# Substitutions in a minibinder against an HTH merR-type domain-containing protein

Target, an HTH merR-type domain-containing protein: MYTISEVAKLLGVSTHTLRYYEKENILIANRDANGNRLYEESHIKWLQFVMKLKQTQMPIAKIREYARLYLEGEHTTESRLQLLENHRKSIRTQRENLEITEKMLENKIIAYKDSLESK

Starting minibinder: SNLTPAQREQLDQLIRRLNYQHERGLDRALALFAADEDVTEEQEDATTDAMKAAFLPVLAAAIERFIRENQ

Here is the predicted structure of the unmutated complex.
């Protein structure tokens, strides 16, 4: 079992971010007798996955929907797959756009280097 | 509405862009809460609730305008 401070340190986020994720029903932490949040290893693994989805710009509303479906059980497997496949498509589009931008930048850099050499 | 696949992708990109901008604001608010010892949890929750309430009509209006302009 981990405290909210230990989880925040492990994941490199603030306790305020973890409170916000709980408020949005992305995670439901256990509570001790004093009302302090307690986390299991499974919660940490889930939060690591959530952070990767957020890093690739999956909307919080979609992450919440995925979490809800997961907690409903195995009958939601197809719905969860759909959410992840849609996000995978978004990641592919992001990667393609970055590749285009990098190529444009390379051409610009070559032109500047050529200009400096010819002067 | 009867959007083409290309128009559907454009709408999805708009929604993702608007959500991204909103979530950047949330990340900044959460960072400010972390820096200020005097902010209570109730004040944090009131702030993030208000940000969500302000964002949702903006998102809805953008979606409605996109659909109207592409029918």
């Amino acid at each position: 079992m981990y405290t909210i401070s230990e989880v925040a340190k492990l994941l490199g986020v603030s306790t305020h971010t973890l409170r916000y994720y709980e408020k949005e029903n992305i995670l439901i932490a256990n509570r001790d007798a004093n009302g302090n949040r307690l986390y299991e290893e499974s919660h940490i693994k889930w939060l690591q996955f959530v952070m990767k989805l957020k890093q690739t710009q999956m909307p919080i509303a979609k992450i919440r929907e995925y979490a809800r479906l997961y907690l409903e059980g195995e009958h939601t497997t197809e719905s969860r797959l759909q959410l992840l496949e849609n996000h995978r498509k978004s990641i592919r589009t992001q990667r393609e756009n970055l590749e285009i931008t990098e190529k444009m930048l390379e051409n610009k850099i070559i032109a500047y280097k050529d200009s400096l050499e010819s002067k | 509405s009867n959007l083409t696949p290309a128009q559907r992708e454009q709408l999805d990109q708009l929604i993702r862009r608007l959500n991204y901008q909103h979530e950047r604001g949330l990340d900044r608010a959460l960072a400010l809460f972390a820096a200020d010892e005097d902010v209570t949890e109730e004040q944090e929750d009131a702030t993030t609730d208000a940000m969500k309430a302000a964002f949702l009509p903006v998102l809805a209006a953008a979606i409605e305008r996109f659909i109207r302009e592409n029918q």

All structures and outcomes were computed, and none was measured experimentally.

## Round 1: R16L

Binder R16, in helix 1, only grazed target Q57, P59 and S90. With R16L, predicted binding held steady against the starting design, which was retained. Leucine rested on target P59, but this nonpolar contact apparently offered no net gain.

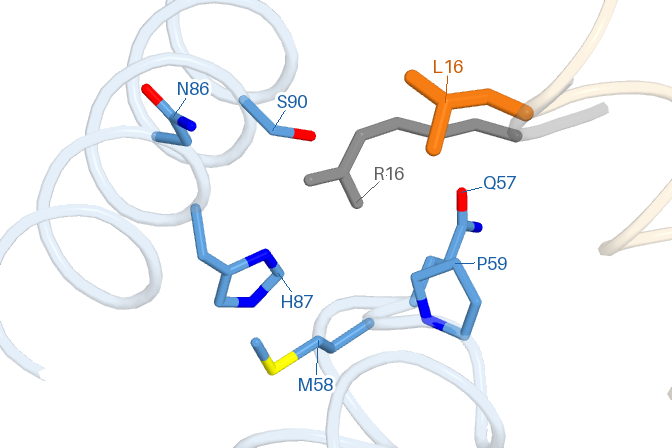
R16L near target Q57, P59 and S90, with the old side chain gray, the new one orange and target residues blue. Here and below, any dashes link polar atoms that lie close in one sampled model; some don't hold up in repeat predictions, and the text doesn't count them.

## Round 2: E41I

Binder E41, in helix 2, lay against target R19 and formed a salt bridge with it. The E41I variant was predicted to bind more loosely and was dropped. It could not be placed reliably on the target, plausibly because isoleucine cannot pair with arginine's positive charge.

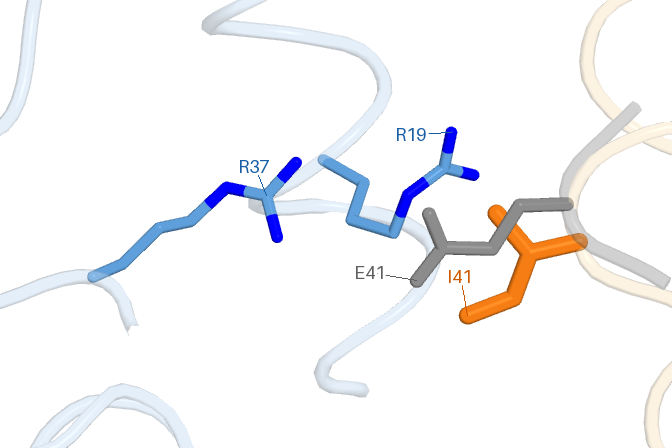
E41I laid onto the earlier design's pose, beside target R19 and R37.

## Round 3: T48L

Binder T48, in helix 2, sat against target Y20. T48L likely made the binder neither tighter nor looser, and was not kept. Leucine touched target K23 instead, while binder L26 lost contact with target Y20 and binder D45 with target K23. The gain and losses may have cancelled.

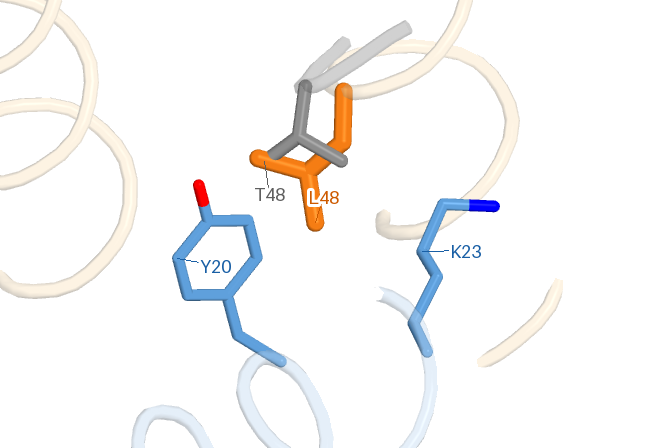
T48L beside target Y20 and K23.

## Round 4: F33L

Binder F33, in helix 1, rested against target H16. In the F33L variant, the modelled association was weaker than in the starting design, so phenylalanine stayed. No dependable binding geometry emerged. A flat aromatic ring probably suits the histidine better than a branched aliphatic side chain does.

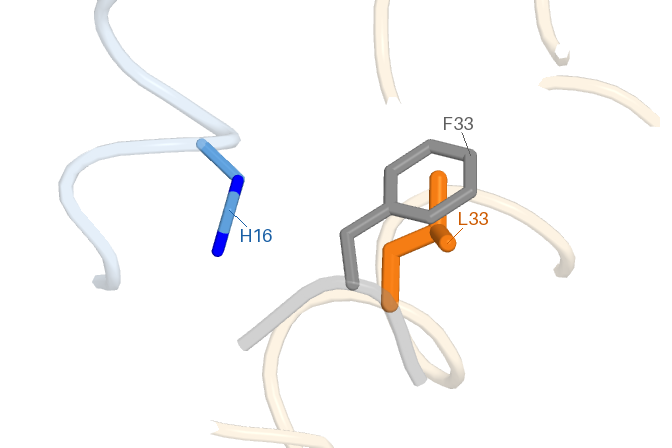
F33L beside target H16.

## Round 5: E23D

Binder E23, in helix 1, contacted target P59 and I60 and hydrogen-bonded to the I60 backbone. With E23D, predicted binding improved greatly, and this variant became the best design so far.

Aspartate kept the hydrogen bond and the packing with target I60 but no longer touched P59. Target I60 lies where a loop enters a helix, a setting in which exposed backbone amides often favor a carboxylate. Being one methylene shorter, aspartate may have presented that group with less strain.

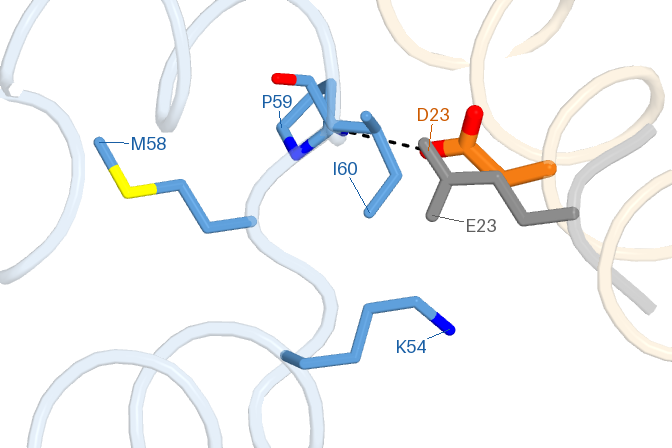
E23D among target K54, M58, P59 and I60.

## Round 6: T48L

T48L was next made in the design carrying E23D, where binder T48 still touched target Y20. The variant was predicted to bind much like the best design so far and was not adopted. Leucine reached both Y20 and K23 of the target, while target H16 gained contact with binder L30 and lost its packing with binder E44. Again, the extra bulk seemed merely to redistribute contacts.

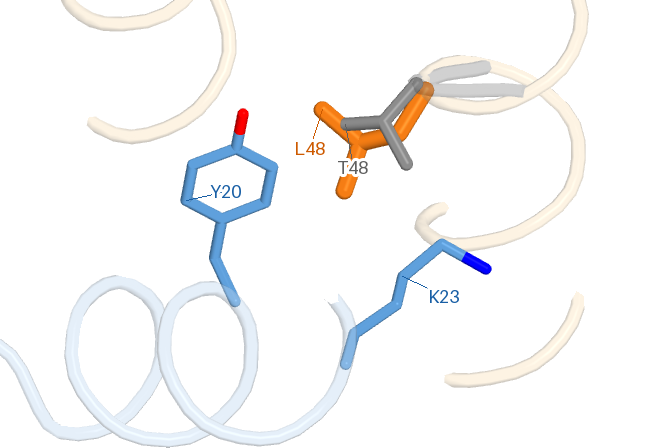
T48L in the E23D design, beside target Y20 and K23.

## Round 7: E41P

E41P put proline in place of the binder glutamate paired with target R19. The result was expected to be a far looser binder and was discarded. Its position on the target was uncertain. Besides removing the charge, proline may have disturbed the backbone of helix 2.

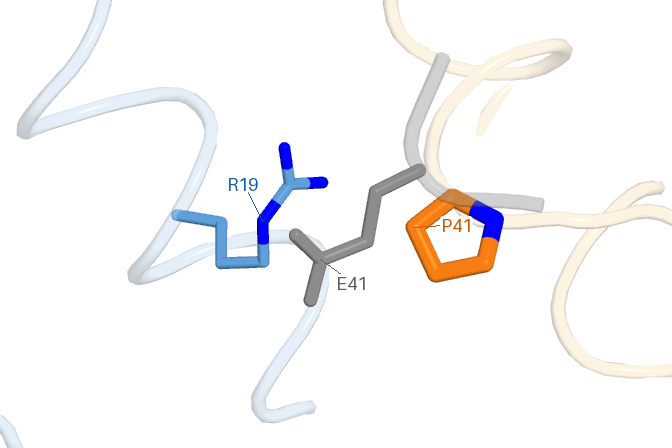
E41P superimposed on the earlier design's pose, beside target R19.

## Round 8: D45L

Binder D45, in helix 2, formed a salt bridge with target R19 and leaned against target K23. In the D45L variant, the computed association was much weaker, so aspartate was retained. No reliable complex was obtained. Leucine was probably a poor match for a site between positively charged side chains.

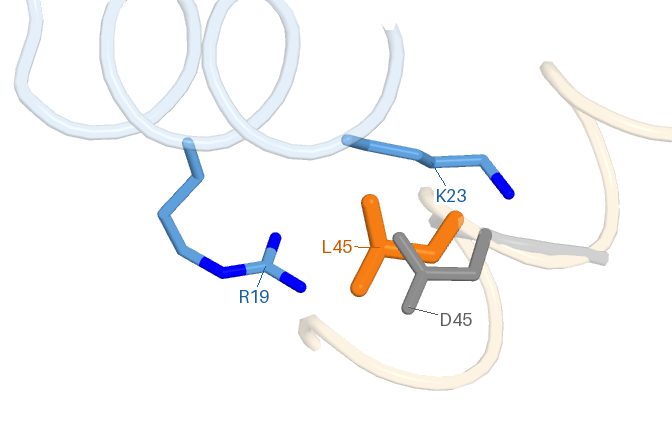
D45L laid onto the earlier design's pose, with target R19 and K23.

## Round 9: D23N

Binder D23 touched target I60 and hydrogen-bonded to its backbone. With D23N, predicted binding deteriorated sharply, and D23 stayed. The variant had no well-defined placement. Asparagine is nearly the same size as aspartate but neutral, which suggests that this site needs the negative charge as well as the short side chain.

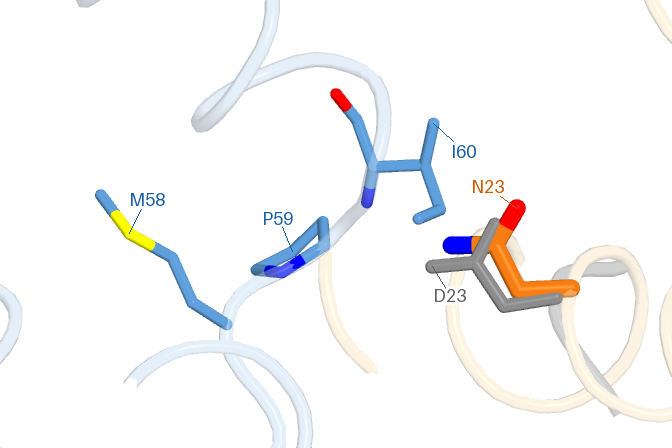
D23N overlaid on the earlier design's pose, near target M58, P59 and I60.

## Round 10: E41W

E41W exchanged the binder's acidic partner of target R19 for tryptophan. The variant was predicted to bind far more loosely and was set aside. Its contacts could not be assigned with confidence. Although aromatic rings can stack against arginine, tryptophan apparently could not stand in for the salt bridge.

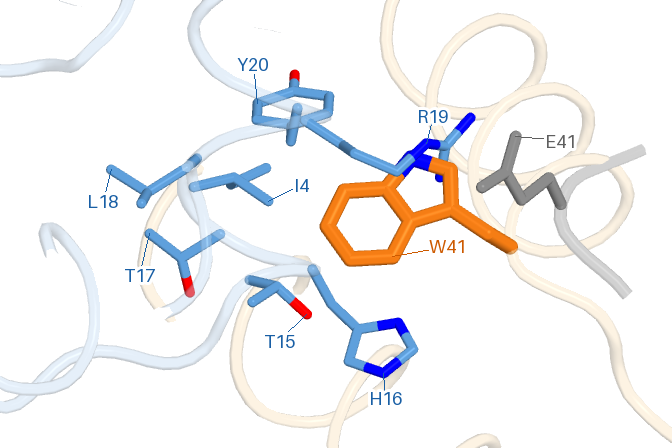
E41W laid onto the earlier design's pose, near target residues including H16, R19 and Y20.

## Round 11: K52I

Binder K52, in helix 2, formed a salt bridge with target E24 but also lay near the like charge of target R64. K52I was expected to give a much looser binder and was not carried forward. No trustworthy arrangement was found. The attraction to target E24 probably mattered more than any repulsion from R64.

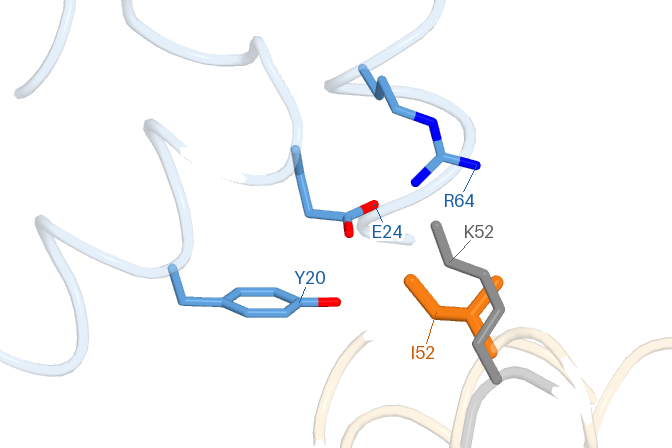
K52I superimposed on the earlier design's pose, with target Y20, E24 and R64.

## Round 12: E41Y

E41Y placed tyrosine where the binder glutamate met target R19. In this variant, the modelled association was far weaker than in the best design so far, which was retained. The bound geometry was unresolved. Tyrosine's hydroxyl can form hydrogen bonds, but it was presumably no replacement for a full negative charge.

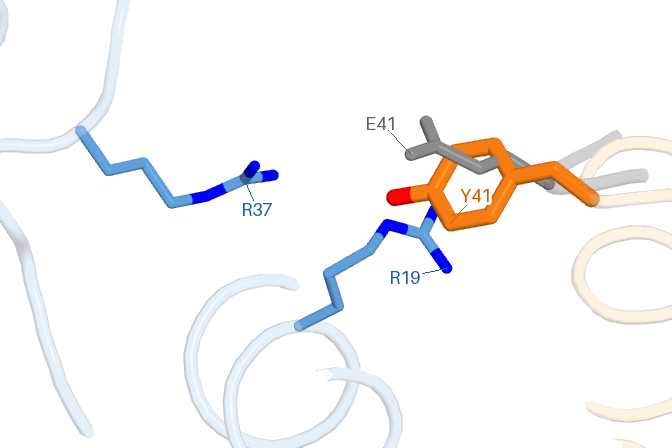
E41Y overlaid on the earlier design's pose, beside target R19 and R37.

## Round 13: L26V

Binder L26, in helix 1, lay against target Y20. With L26V, predicted binding improved, making E23D+L26V the best design so far. Valine kept the contact with target Y20, and binder L30 gained one with target H16. The smaller side chain may have let helix 1 settle more closely against the target.

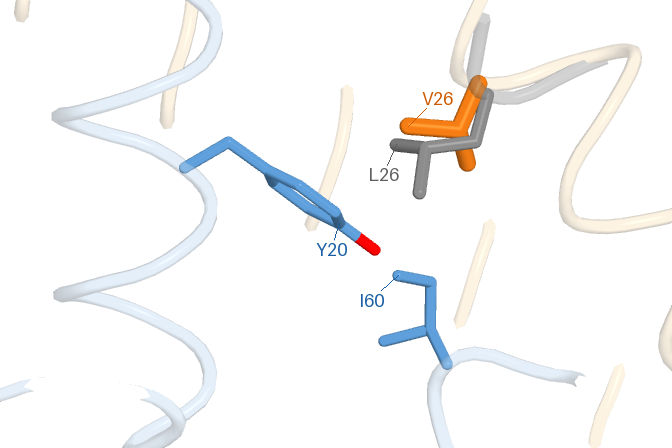
L26V with target Y20 and I60.

## Round 14: D49E

Binder D49, in helix 2, formed a salt bridge with target K23. The D49E variant was predicted to bind much more loosely and was dropped. It could not be positioned reliably, so contacts did not explain the result. Since the charge was unchanged, the added length may have misplaced the carboxylate, perhaps toward target E24.

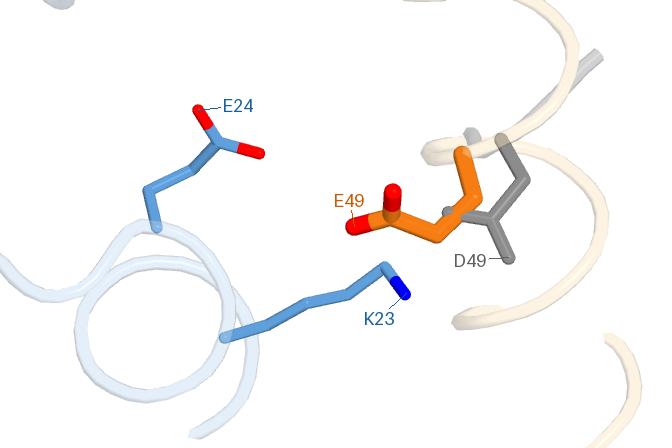
D49E laid onto the earlier design's pose, beside target K23 and E24.

## Round 15: H22F

Binder H22, in helix 1, had no consistent contact with the target. H22F was expected to leave binding neither tighter nor looser, and histidine stayed. Phenylalanine only brushed target Y20, probably burying too little surface to matter.

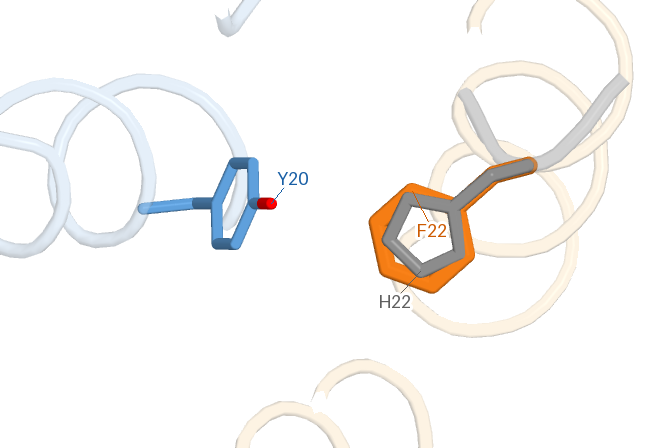
H22F near target Y20.

## Round 16: Y20L

The binder's own Y20, in helix 1, rested on Q57 in a target loop. In the Y20L variant, the computed association was stronger, and the substitution was carried forward. Leucine touched both Q57 and P59 of the target, and binder L30 gained a contact with target T17. The more compact nonpolar side chain may have fitted the loop better and eased the seating of the helix.

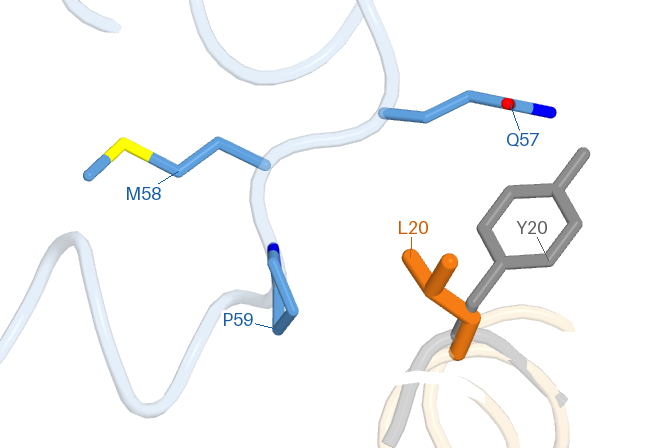
Binder Y20L beside target Q57, M58 and P59.

## Round 17: E41N

Binder E41 was still paired with target R19. With E41N, predicted binding deteriorated greatly, so glutamate was kept. The variant yielded no convincing complex. A small polar residue thus joined the aliphatic, cyclic and aromatic replacements in faring worse, pointing to the lost salt bridge as the likely common cause.

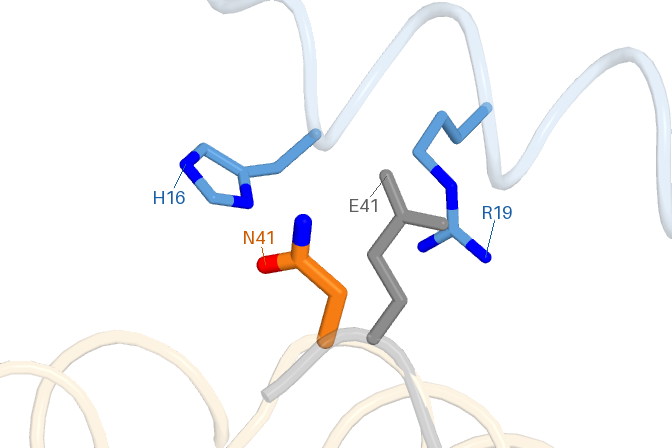
E41N superimposed on the earlier design's pose, with target H16 and R19.

## Round 18: T48E

T48E replaced the binder threonine that lay against target Y20. The variant was predicted to bind far more loosely and was discarded. Its placement remained uncertain. Because leucine had been tolerated here, charge was a likelier cause than size: a carboxylate could be partly buried by target Y20 or repelled by target E24.

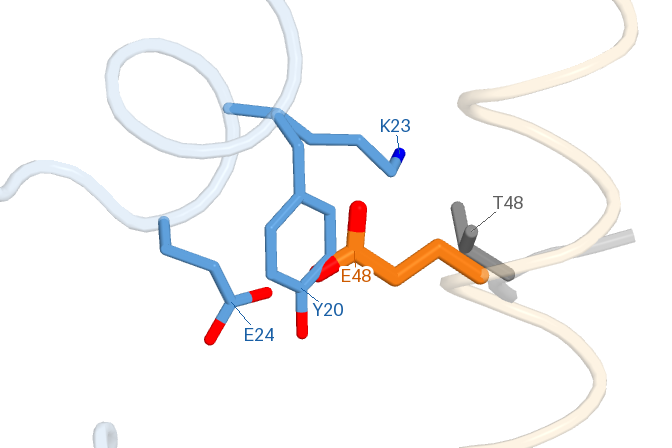
T48E laid onto the earlier design's pose, among target Y20, K23 and E24.

## Final design

The best design overall was Y20L+E23D+L26V, predicted to bind far better than the starting design.

Final sequence: SNLTPAQREQLDQLIRRLNLQHDRGVDRALALFAADEDVTEEQEDATTDAMKAAFLPVLAAAIERFIRENQ

Its interface was modelled with confidence. In it, binder R16 hydrogen-bonded to target S90 and the target Q57 backbone, and binder N19 touched target P59.

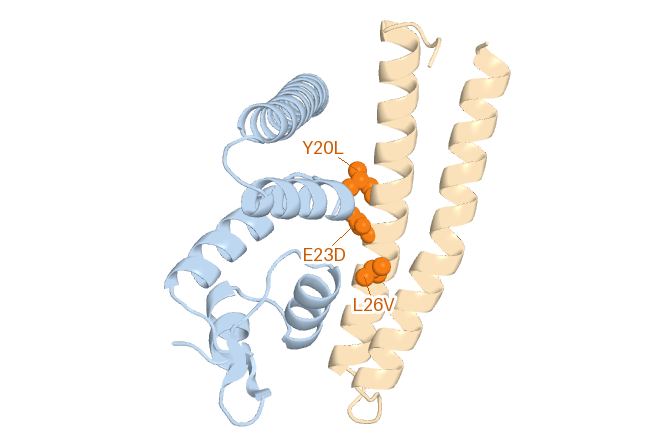
The final complex, with the target pale blue, the binder pale orange and the side chains changed by Y20L+E23D+L26V as orange spheres.

## What the target wants from a binder

On binder helix 1, the predictions favor compact side chains at positions 20, 23 and 26. Aspartate at 23, facing the target I60 backbone, gave the largest gain and was strongly preferred to glutamate or asparagine. Leucine at 20 suited target Q57 and P59, and valine at 26 suited target Y20. Smaller was not always better, since phenylalanine at 33 outperformed leucine against target H16.

On binder helix 2, the predictions favor complementary charges: E41 and D45 for target R19, D49 for target K23, and K52 for target E24. They argue against removing the charge at binder positions 41, 45 or 52, lengthening the acid at 49, or placing glutamate at 48. Greater hydrophobicity at binder positions 16, 22 and 48 was tolerated in the designs tested, but brought no predicted benefit.